Q: The target is a helix-turn-helix DNA binding domain protein: MLSTGATISRTVENLLAIMVSEDRDRLAGSTVRRVYSEKLKALATHLGVSEAYLPRKIQAGTWDAKELDQLAEFFEMWPGDFVPGPGDAETETEKA

The starting binder is a nanobody, numbered sequentially along its chain: QVQLVESGGGLVQAGGSLRLSCAVSGRTFSIYSMGWFRQAPGKEREFVAGIDLNLRETYVADSAKGRFTISRDNAKNSVYLQMDSLKPEDTALYYCAAMKTSLFNLIDDEEFYDYWGQGTQVTVSS

A model of the two together, with the target as the first chain:
Amino acid sequence: MLSTGATISRTVENLLAIMVSEDRDRLAGSTVRRVYSEKLKALATHLGVSEAYLPRKIQAGTWDAKELDQLAEFFEMWPGDFVPGPGDAETETEKA
Amino acid sequence: QVQLVESGGGLVQAGGSLRLSCAVSGRTFSIYSMGWFRQAPGKEREFVAGIDLNLRETYVADSAKGRFTISRDNAKNSVYLQMDSLKPEDTALYYCAAMKTSLFNLIDDEEFYDYWGQGTQVTVSS
């Protein structure tokens, strides 16, 4: 079972992986690791957090409602796309 | 809740090969990355190779590039380190480690690894 925060982090991780995969044809002269770093840096800038802090934030799953909106904007998704759906181990209702 | 057990270490002559195995058990669905680290006597532990299970990408430290290969067998819940062209300076205690997150740019940063095995000794004689 994953907490709501951990579920959001898993979604972020999967979406970053998708963005890197879509950029593979642009990787001439760059490595997957370098492109991943660029995407993580862009996300940190979008969220207004340091590059050093963002990995710890993802690992800890410490997301609030404002940050969820920012994630949705960055990845061009809806905030609901980041939270557990029906049948997941945990829902956001305990935090309302 | 995640357990990692290394095997395959031993004594080998320079130029030889070994394959290390890391068996993963427990709540394996929470593991997104795995890595191999090593620690020689009197030295700090250092990254050897890692695999991001989400991206399906690998990264190998410069000291091992071209000689070591990391791979995964999903059916056996195992990760392997194939070590070829071994040198005396490869002598170390080798650790398998696992990360709950898919942070590929940090695959070589031991501070982000949540689970660690006990280590398996590799000794390369000249």
């Amino acid at each position: 079972m994953l907490s709501t925060g951990a579920t959001i982090s898993r979604t972020v991780e999967n979406l970053l992986a998708i963005m890197v995969s879509e950029d593979r044809d642009r990787l001439a002269g760059s490595t997957v690791r370098r492109v991943y770093s660029e995407k993580l840096k862009a996300l940190a800038t979008h969220l207004g957090v340091s590059e050093a802090y963002l990995p710890r934030k993802i690992q800890a799953g410490t997301w609030d409602a404002k940050e969820l909106d920012q994630l949705a904007e960055f990845f061009e998704m809806w905030p609901g796309d980041f939270v557990p759906g029906p049948g997941d181990a945990e829902t956001e209702t305990e935090k309302a | 809740q995640v357990q990692l057990v290394e095997s395959g270490g031993g004594l080998v002559q320079a130029g030889g090969s070994l394959r290390l195995s890391c068996a993963v058990s427990g709540r394996t669905f929470s593991i997104y990355s795995m890595g191999w680290f090593r620690q020689a006597p009197g030295k700090e532990r250092e990254f050897v190779a890692g695999i991001d299970l989400n991206l399906r990408e690998t990264y190998v430290a410069d000291s091992a590039k071209g000689r070591f290969t990391i791979s995964r067998d999903n059916a056996k819940n195992s990760v392997y380190l194939q070590m070829d062209s071994l040198k005396p300076e490869d002598t170390a205690l080798y650790y398998c480690a696992a990360m709950k997150t898919s942070l590929f740019n940090l695959i070589d940063d031991e501070e982000f690894y949540d689970y660690w095995g006990q280590g398996t000794q590799v000794t390369v004689s000249s």

How does it sit?

A: All structures and binding changes here are computed, not measured. The nanobody meets a mostly helical surface. In CDR1, Y32 touches target R10 and E13. In CDR2, N54 hydrogen-bonds to target E13 and N14, L55 rests against A17, V20 and Y36, E57 pairs with R24, and Y59 bonds to R33. CDR3 covers target E13, V32, R33, Y36 and the stretch from P55 to Q59.

Q: Would Y59W strengthen the binder's grip?

A: No, predicted binding stays roughly where it was. Tryptophan still lies against target R33 but gives up tyrosine's hydrogen bond, suggesting that bond is dispensable. The start remains the working design.

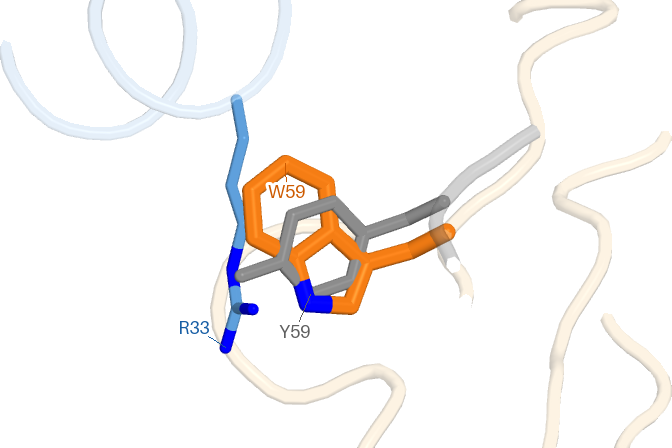
Y59W beside target R33, with the old side chain gray, the new one orange and target residues blue. Each close-up shows one of several predicted models, with close polar atoms joined by dashes; only those that persist from model to model count as bonds in the text.

Q: What happens to binding with L103I and E111Q in CDR3?

A: Predicted binding stays about level. Isoleucine keeps leucine's nonpolar contacts with target P55 and I58. Binder Q111 hydrogen-bonds to R56, which glutamate only grazed, without evident benefit. Neither replacement is kept.

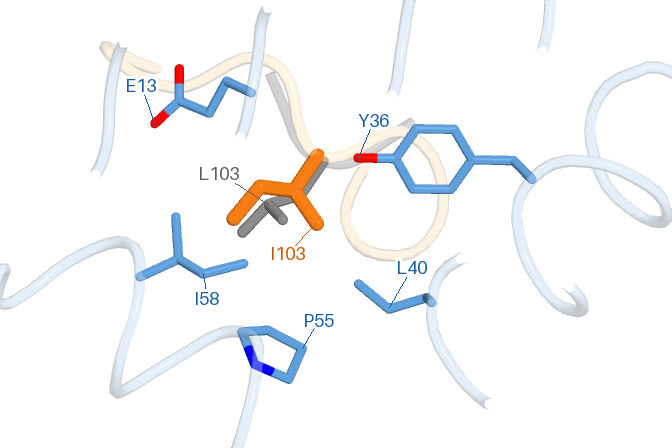
L103I among target Y36, L40, P55 and I58.

Q: If we make L103F and D108K, do we lose affinity?

A: Yes, predicted affinity falls steeply, and the mutant has no reliable pose. Phenylalanine may crowd target P55 and I58, while lysine puts a positive charge where aspartate paired with R33. Either could be responsible, and both are dropped.

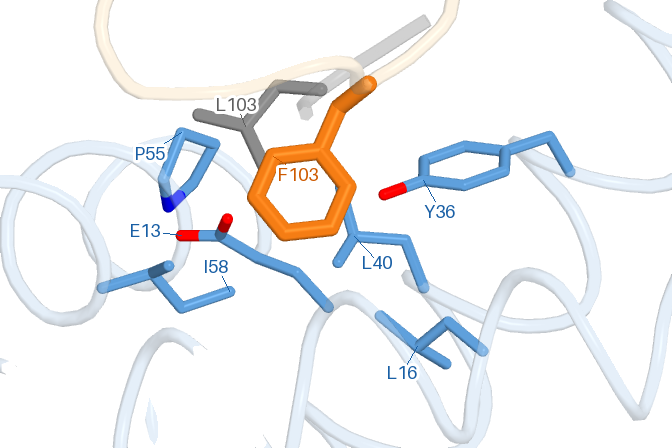
L103F overlaid on the working design's pose, near target Y36, P55 and I58.

Q: I need a binder at least as good as the working design. Does T101H clear that bar?

A: Yes, it is predicted to surpass it. In CDR3, histidine keeps threonine's contacts with target E13 and Q59 and adds a hydrogen bond to E13. That bond plausibly explains the gain, even though binder F112 trades its backbone bond to Q59 for packing. This becomes the working design.

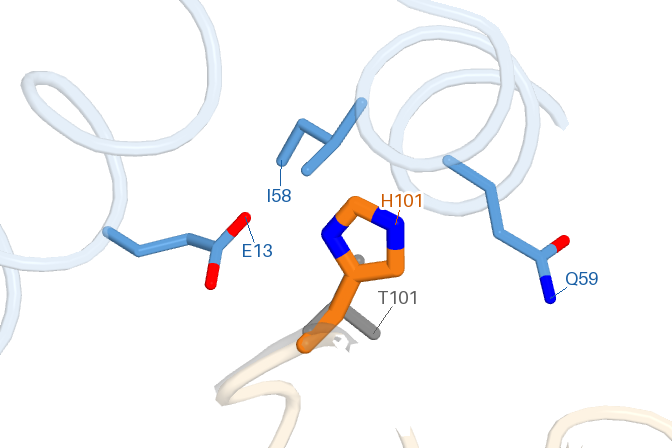
T101H with target E13, I58 and Q59.

Q: Gain, loss or no change from Y59H and S102I?

A: A large predicted loss. Binder H59 preserves tyrosine's contacts with target R33. I102 presses against E13 but loses serine's backbone bond to it, and binder N54 lets go of N14. The branched side chain may disturb the loop's fit, though it is not tested alone. Neither is kept.

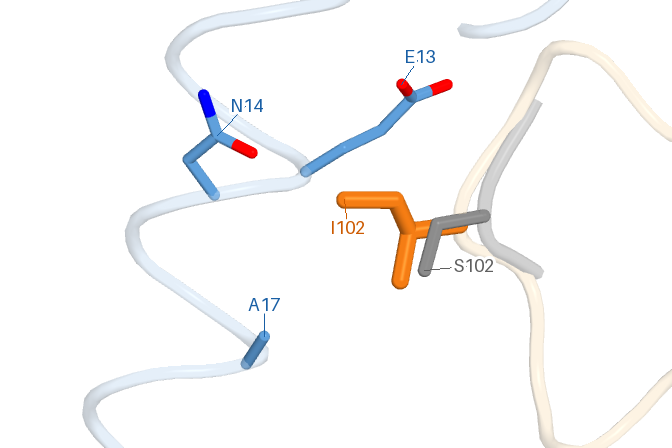
S102I near target E13, N14 and A17.

Q: Do N54L and E57D tend to improve or spoil binding?

A: They improve it in the predictions. Binder L54 exchanges hydrogen bonds to target E13 and N14 for packing against E13 and A17. The shorter D57 loses the R24 salt bridge but still touches V32. Nonpolar contact around A17 may outweigh the lost polar bonds, although credit cannot be divided. Both join the working design.

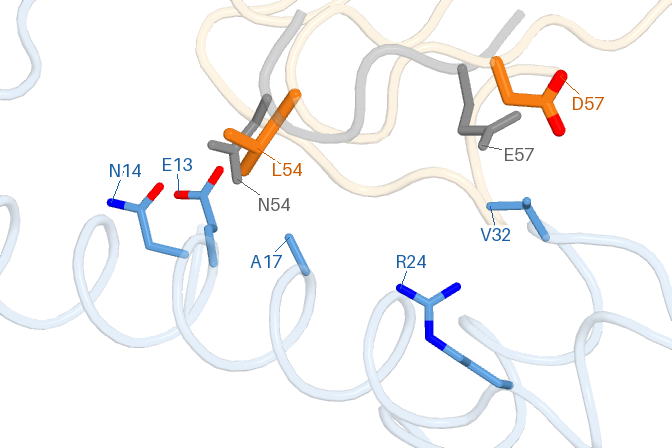
N54L and E57D with target E13, N14, A17, R24 and V32.

Q: Would F29S with Y59W tighten the grip?

A: Yes, modelled binding strengthens. Position 29 in CDR1 makes no lasting target contact either way. W59 again forfeits the hydrogen bond to target R33, but its broad ring now reaches T31 too. Since Y59W alone was neutral earlier, the gain could reflect F29S or the intervening replacements. Both are carried forward.

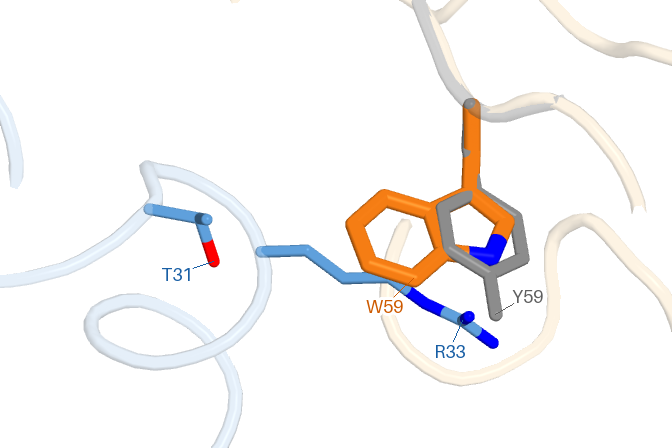
Y59W beside target T31 and R33.

Q: What happens when the binder carries L55S and D57N?

A: Predicted binding deteriorates badly, with no dependable pose. Binder L55 covered target A17, V20 and Y36, a greasy patch that small, polar serine would probably leave exposed. Asparagine also removes a charge beside V32, so blame is uncertain. The working design stands.

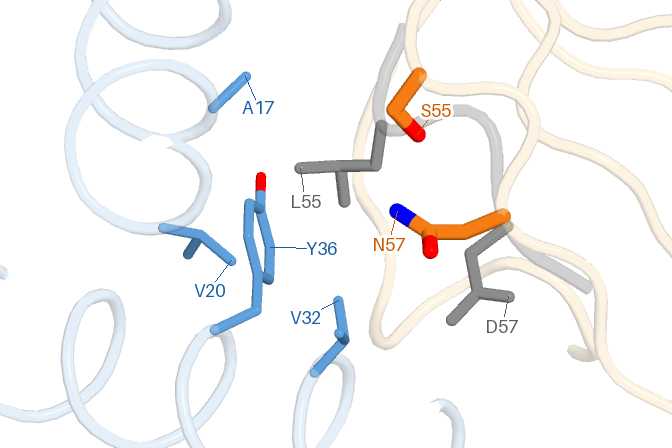
L55S and D57N with target A17, V20, V32 and Y36.

Q: Do H101T and E111Y cost us affinity?

A: Yes, a great deal of predicted affinity. Threonine gives up the hydrogen bond to target E13, consistent with histidine's earlier benefit. Binder E111, which forms a salt bridge with R56 in the working design, becomes a tyrosine that only brushes R56 and Q59. Both losses probably matter, and the mutant is discarded.

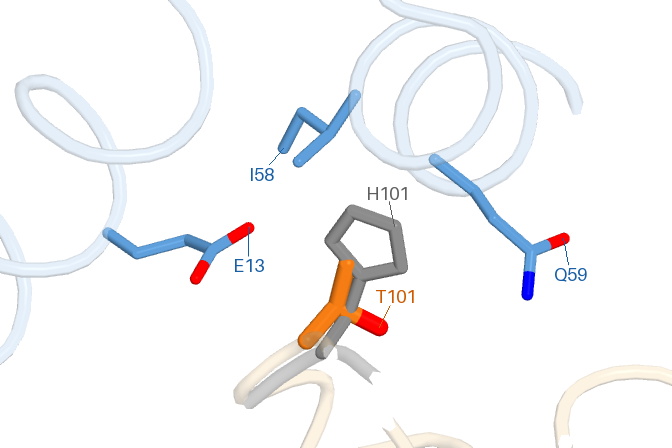
H101T beside target E13, I58 and Q59.

Q: Does the mutant with L55G and D57S at least equal the working design?

A: No, it is predicted to fall far short, and its placement is uncertain. Glycine removes the side chain covering target A17, V20 and Y36, while serine shortens the one beside V32. This again suggests a need for nonpolar bulk at binder position 55, though 57 changes both times. Neither is adopted.

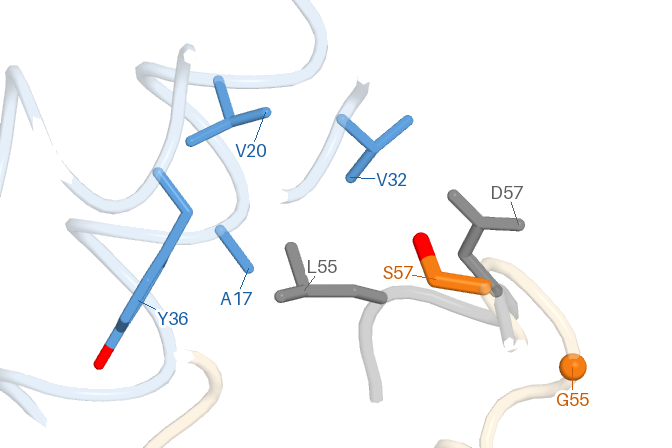
L55G and D57S overlaid on the working design's pose, near target A17, V20, V32 and Y36.

Q: Gain, loss or no change from L103V and F112H?

A: A heavy computed loss, leaving no trustworthy pose. Valine may be too short to fill leucine's place against target P55 and I58. Histidine is smaller and more polar than the phenylalanine lying across P55, R56 and Q59. Both are dropped.

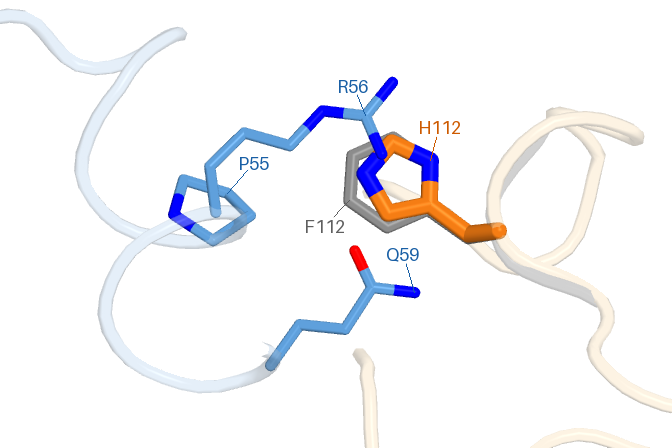
F112H overlaid on the working design's pose, with target P55, R56 and Q59.

Q: Does L103Y improve or spoil binding?

A: It is predicted to spoil it severely, and no convincing pose emerges. This lone replacement implicates binder position 103 directly. The space by target P55 and I58 appears to accept leucine or isoleucine but not an aromatic ring, which also fits the L103F mutant. Leucine stays.

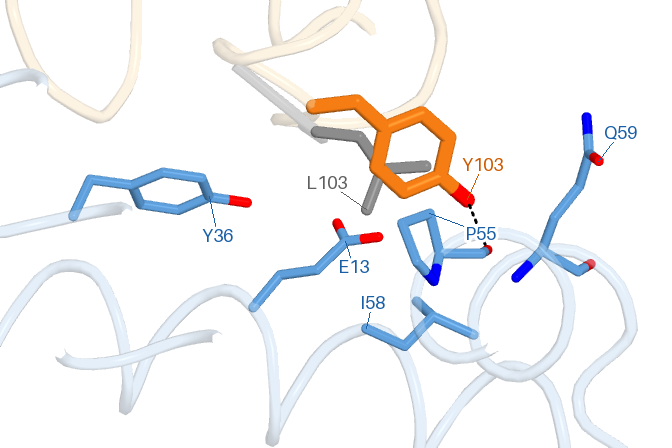
L103Y among target E13, Y36, P55, I58 and Q59.

Q: Would I107T and F112L strengthen the hold?

A: No, the predicted hold weakens greatly, with no settled pose. Binder I107 only skimmed target R33, so suspicion falls on losing the flat ring over P55, R56 and Q59. However, I107 could also support CDR3's shape. The working design is unchanged.

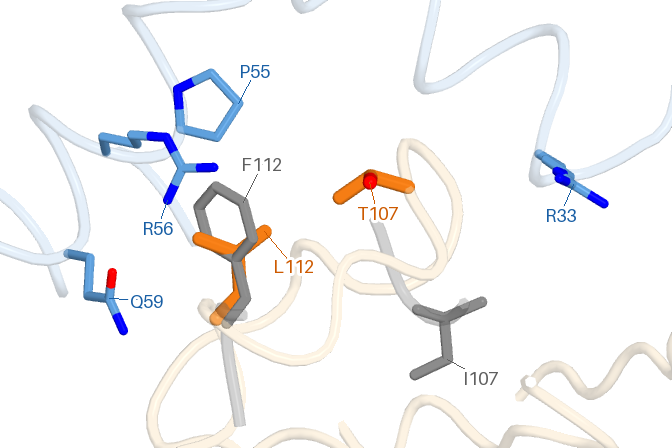
F112L and I107T with target R33, P55, R56 and Q59.

Q: What becomes of binding with Y32G and F112W?

A: It is expected to stay about level. Glycine gives up tyrosine's hydrogen bond and packing with target R10, while tryptophan maintains the contacts with P55, R56 and Q59. A large aromatic seems acceptable at binder position 112, and Y32 may be dispensable, unless the effects cancel. Neither is retained.

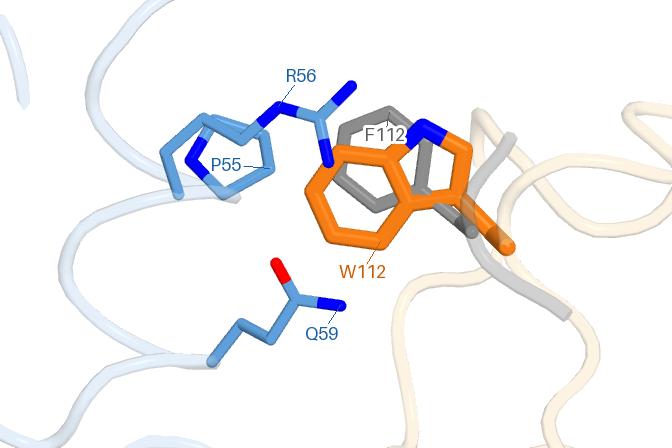
F112W against target P55, R56 and Q59.

Q: If we make Y32G and H101R, does affinity drop?

A: Yes, predicted affinity drops sharply, and the pose is unreliable. Y32G was tolerated in the previous mutant, which points toward arginine. It may fit poorly where histidine sat against target E13 and Q59, but this remains an inference. Both are set aside.

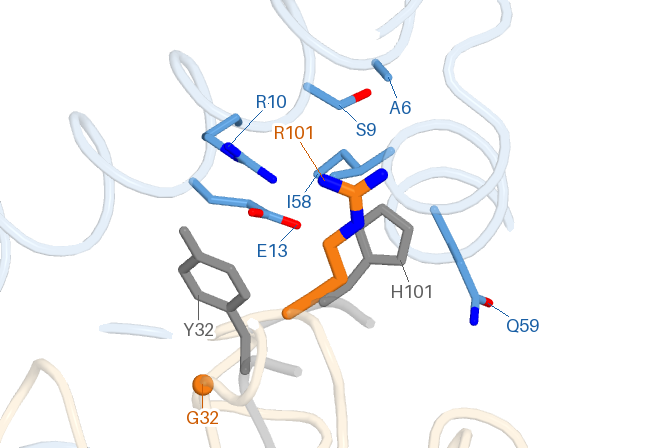
H101R and Y32G near target R10, E13, I58 and Q59.

Q: Does the mutant with W59Y and H101R measure up to the working design?

A: No, it is predicted to fall far below it. Binder Y59 regains its hydrogen bond to target R33 but loses T31. R101 forms a salt bridge with E13, yet comes close to the positive R10, and binder S102 loses its backbone bond to E13. Repulsion and a disturbed loop may outweigh the new pairing, which would fit both arginine mutants. Neither is kept.

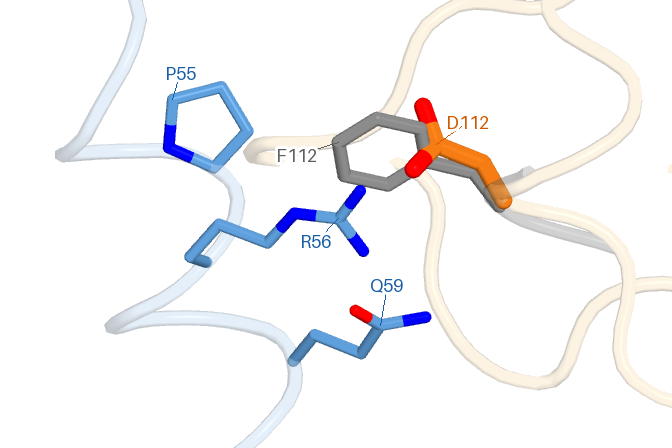
F112D overlaid on the working design's pose, with target P55, R56 and Q59.

Q: Which design comes out best?

A: I need to correct the order first: just before that mutant comes one carrying D57V and F112D, also a large predicted loss, with no credible pose. Valine replaces the binder's aspartate beside target V32. Aspartate at 112 might pair with R56, but removes the ring covering P55 and Q59, a likely cost given the histidine and leucine mutants. It too is discarded.

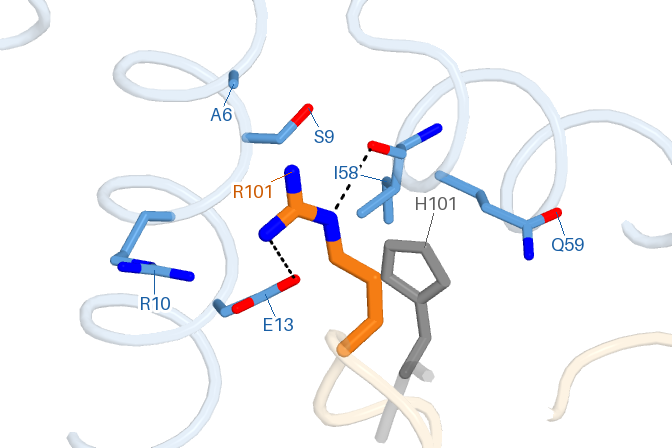
H101R near target R10, E13, I58 and Q59.

The best design carries F29S, N54L, E57D, Y59W and T101H, and is predicted to bind far better than the start, with a confidently modelled interface: QVQLVESGGGLVQAGGSLRLSCAVSGRTSSIYSMGWFRQAPGKEREFVAGIDLLLRDTWVADSAKGRFTISRDNAKNSVYLQMDSLKPEDTALYYCAAMKHSLFNLIDDEEFYDYWGQGTQVTVSS

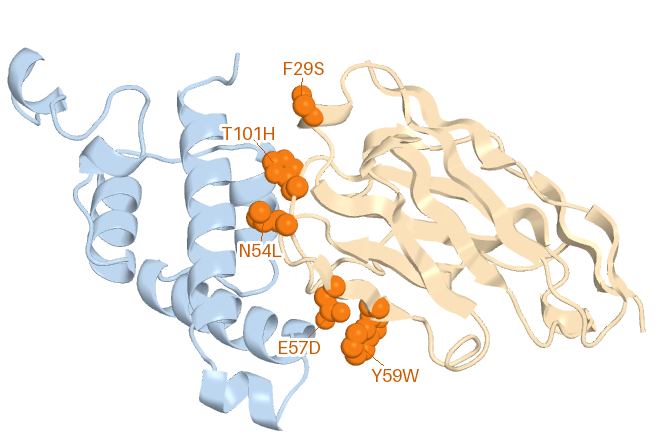
The whole final complex, with the target pale blue, the binder pale orange and side chains that differ from the start as orange spheres.

Q: What does this target want from a binder?

A: The predictions favor nonpolar cover with closely matched sizes: leucines at binder positions 54 and 55 around target A17, V20 and Y36, leucine or isoleucine at 103 against P55 and I58, and a large aromatic at 112 over P55, R56 and Q59. Binder F104 and W59 both lie against R33, though F104 is never varied.

Around that core, they favor histidine at 101 bonding to target E13, serine at 102, and acidic residues at 108 and 111 facing R33 and R56. They disfavor an aromatic at 103 and, on the evidence of paired replacements, shrinking 55, 103 or 112, adding bulk at 102, or placing a positive charge at 101 or 108 near the target's arginines.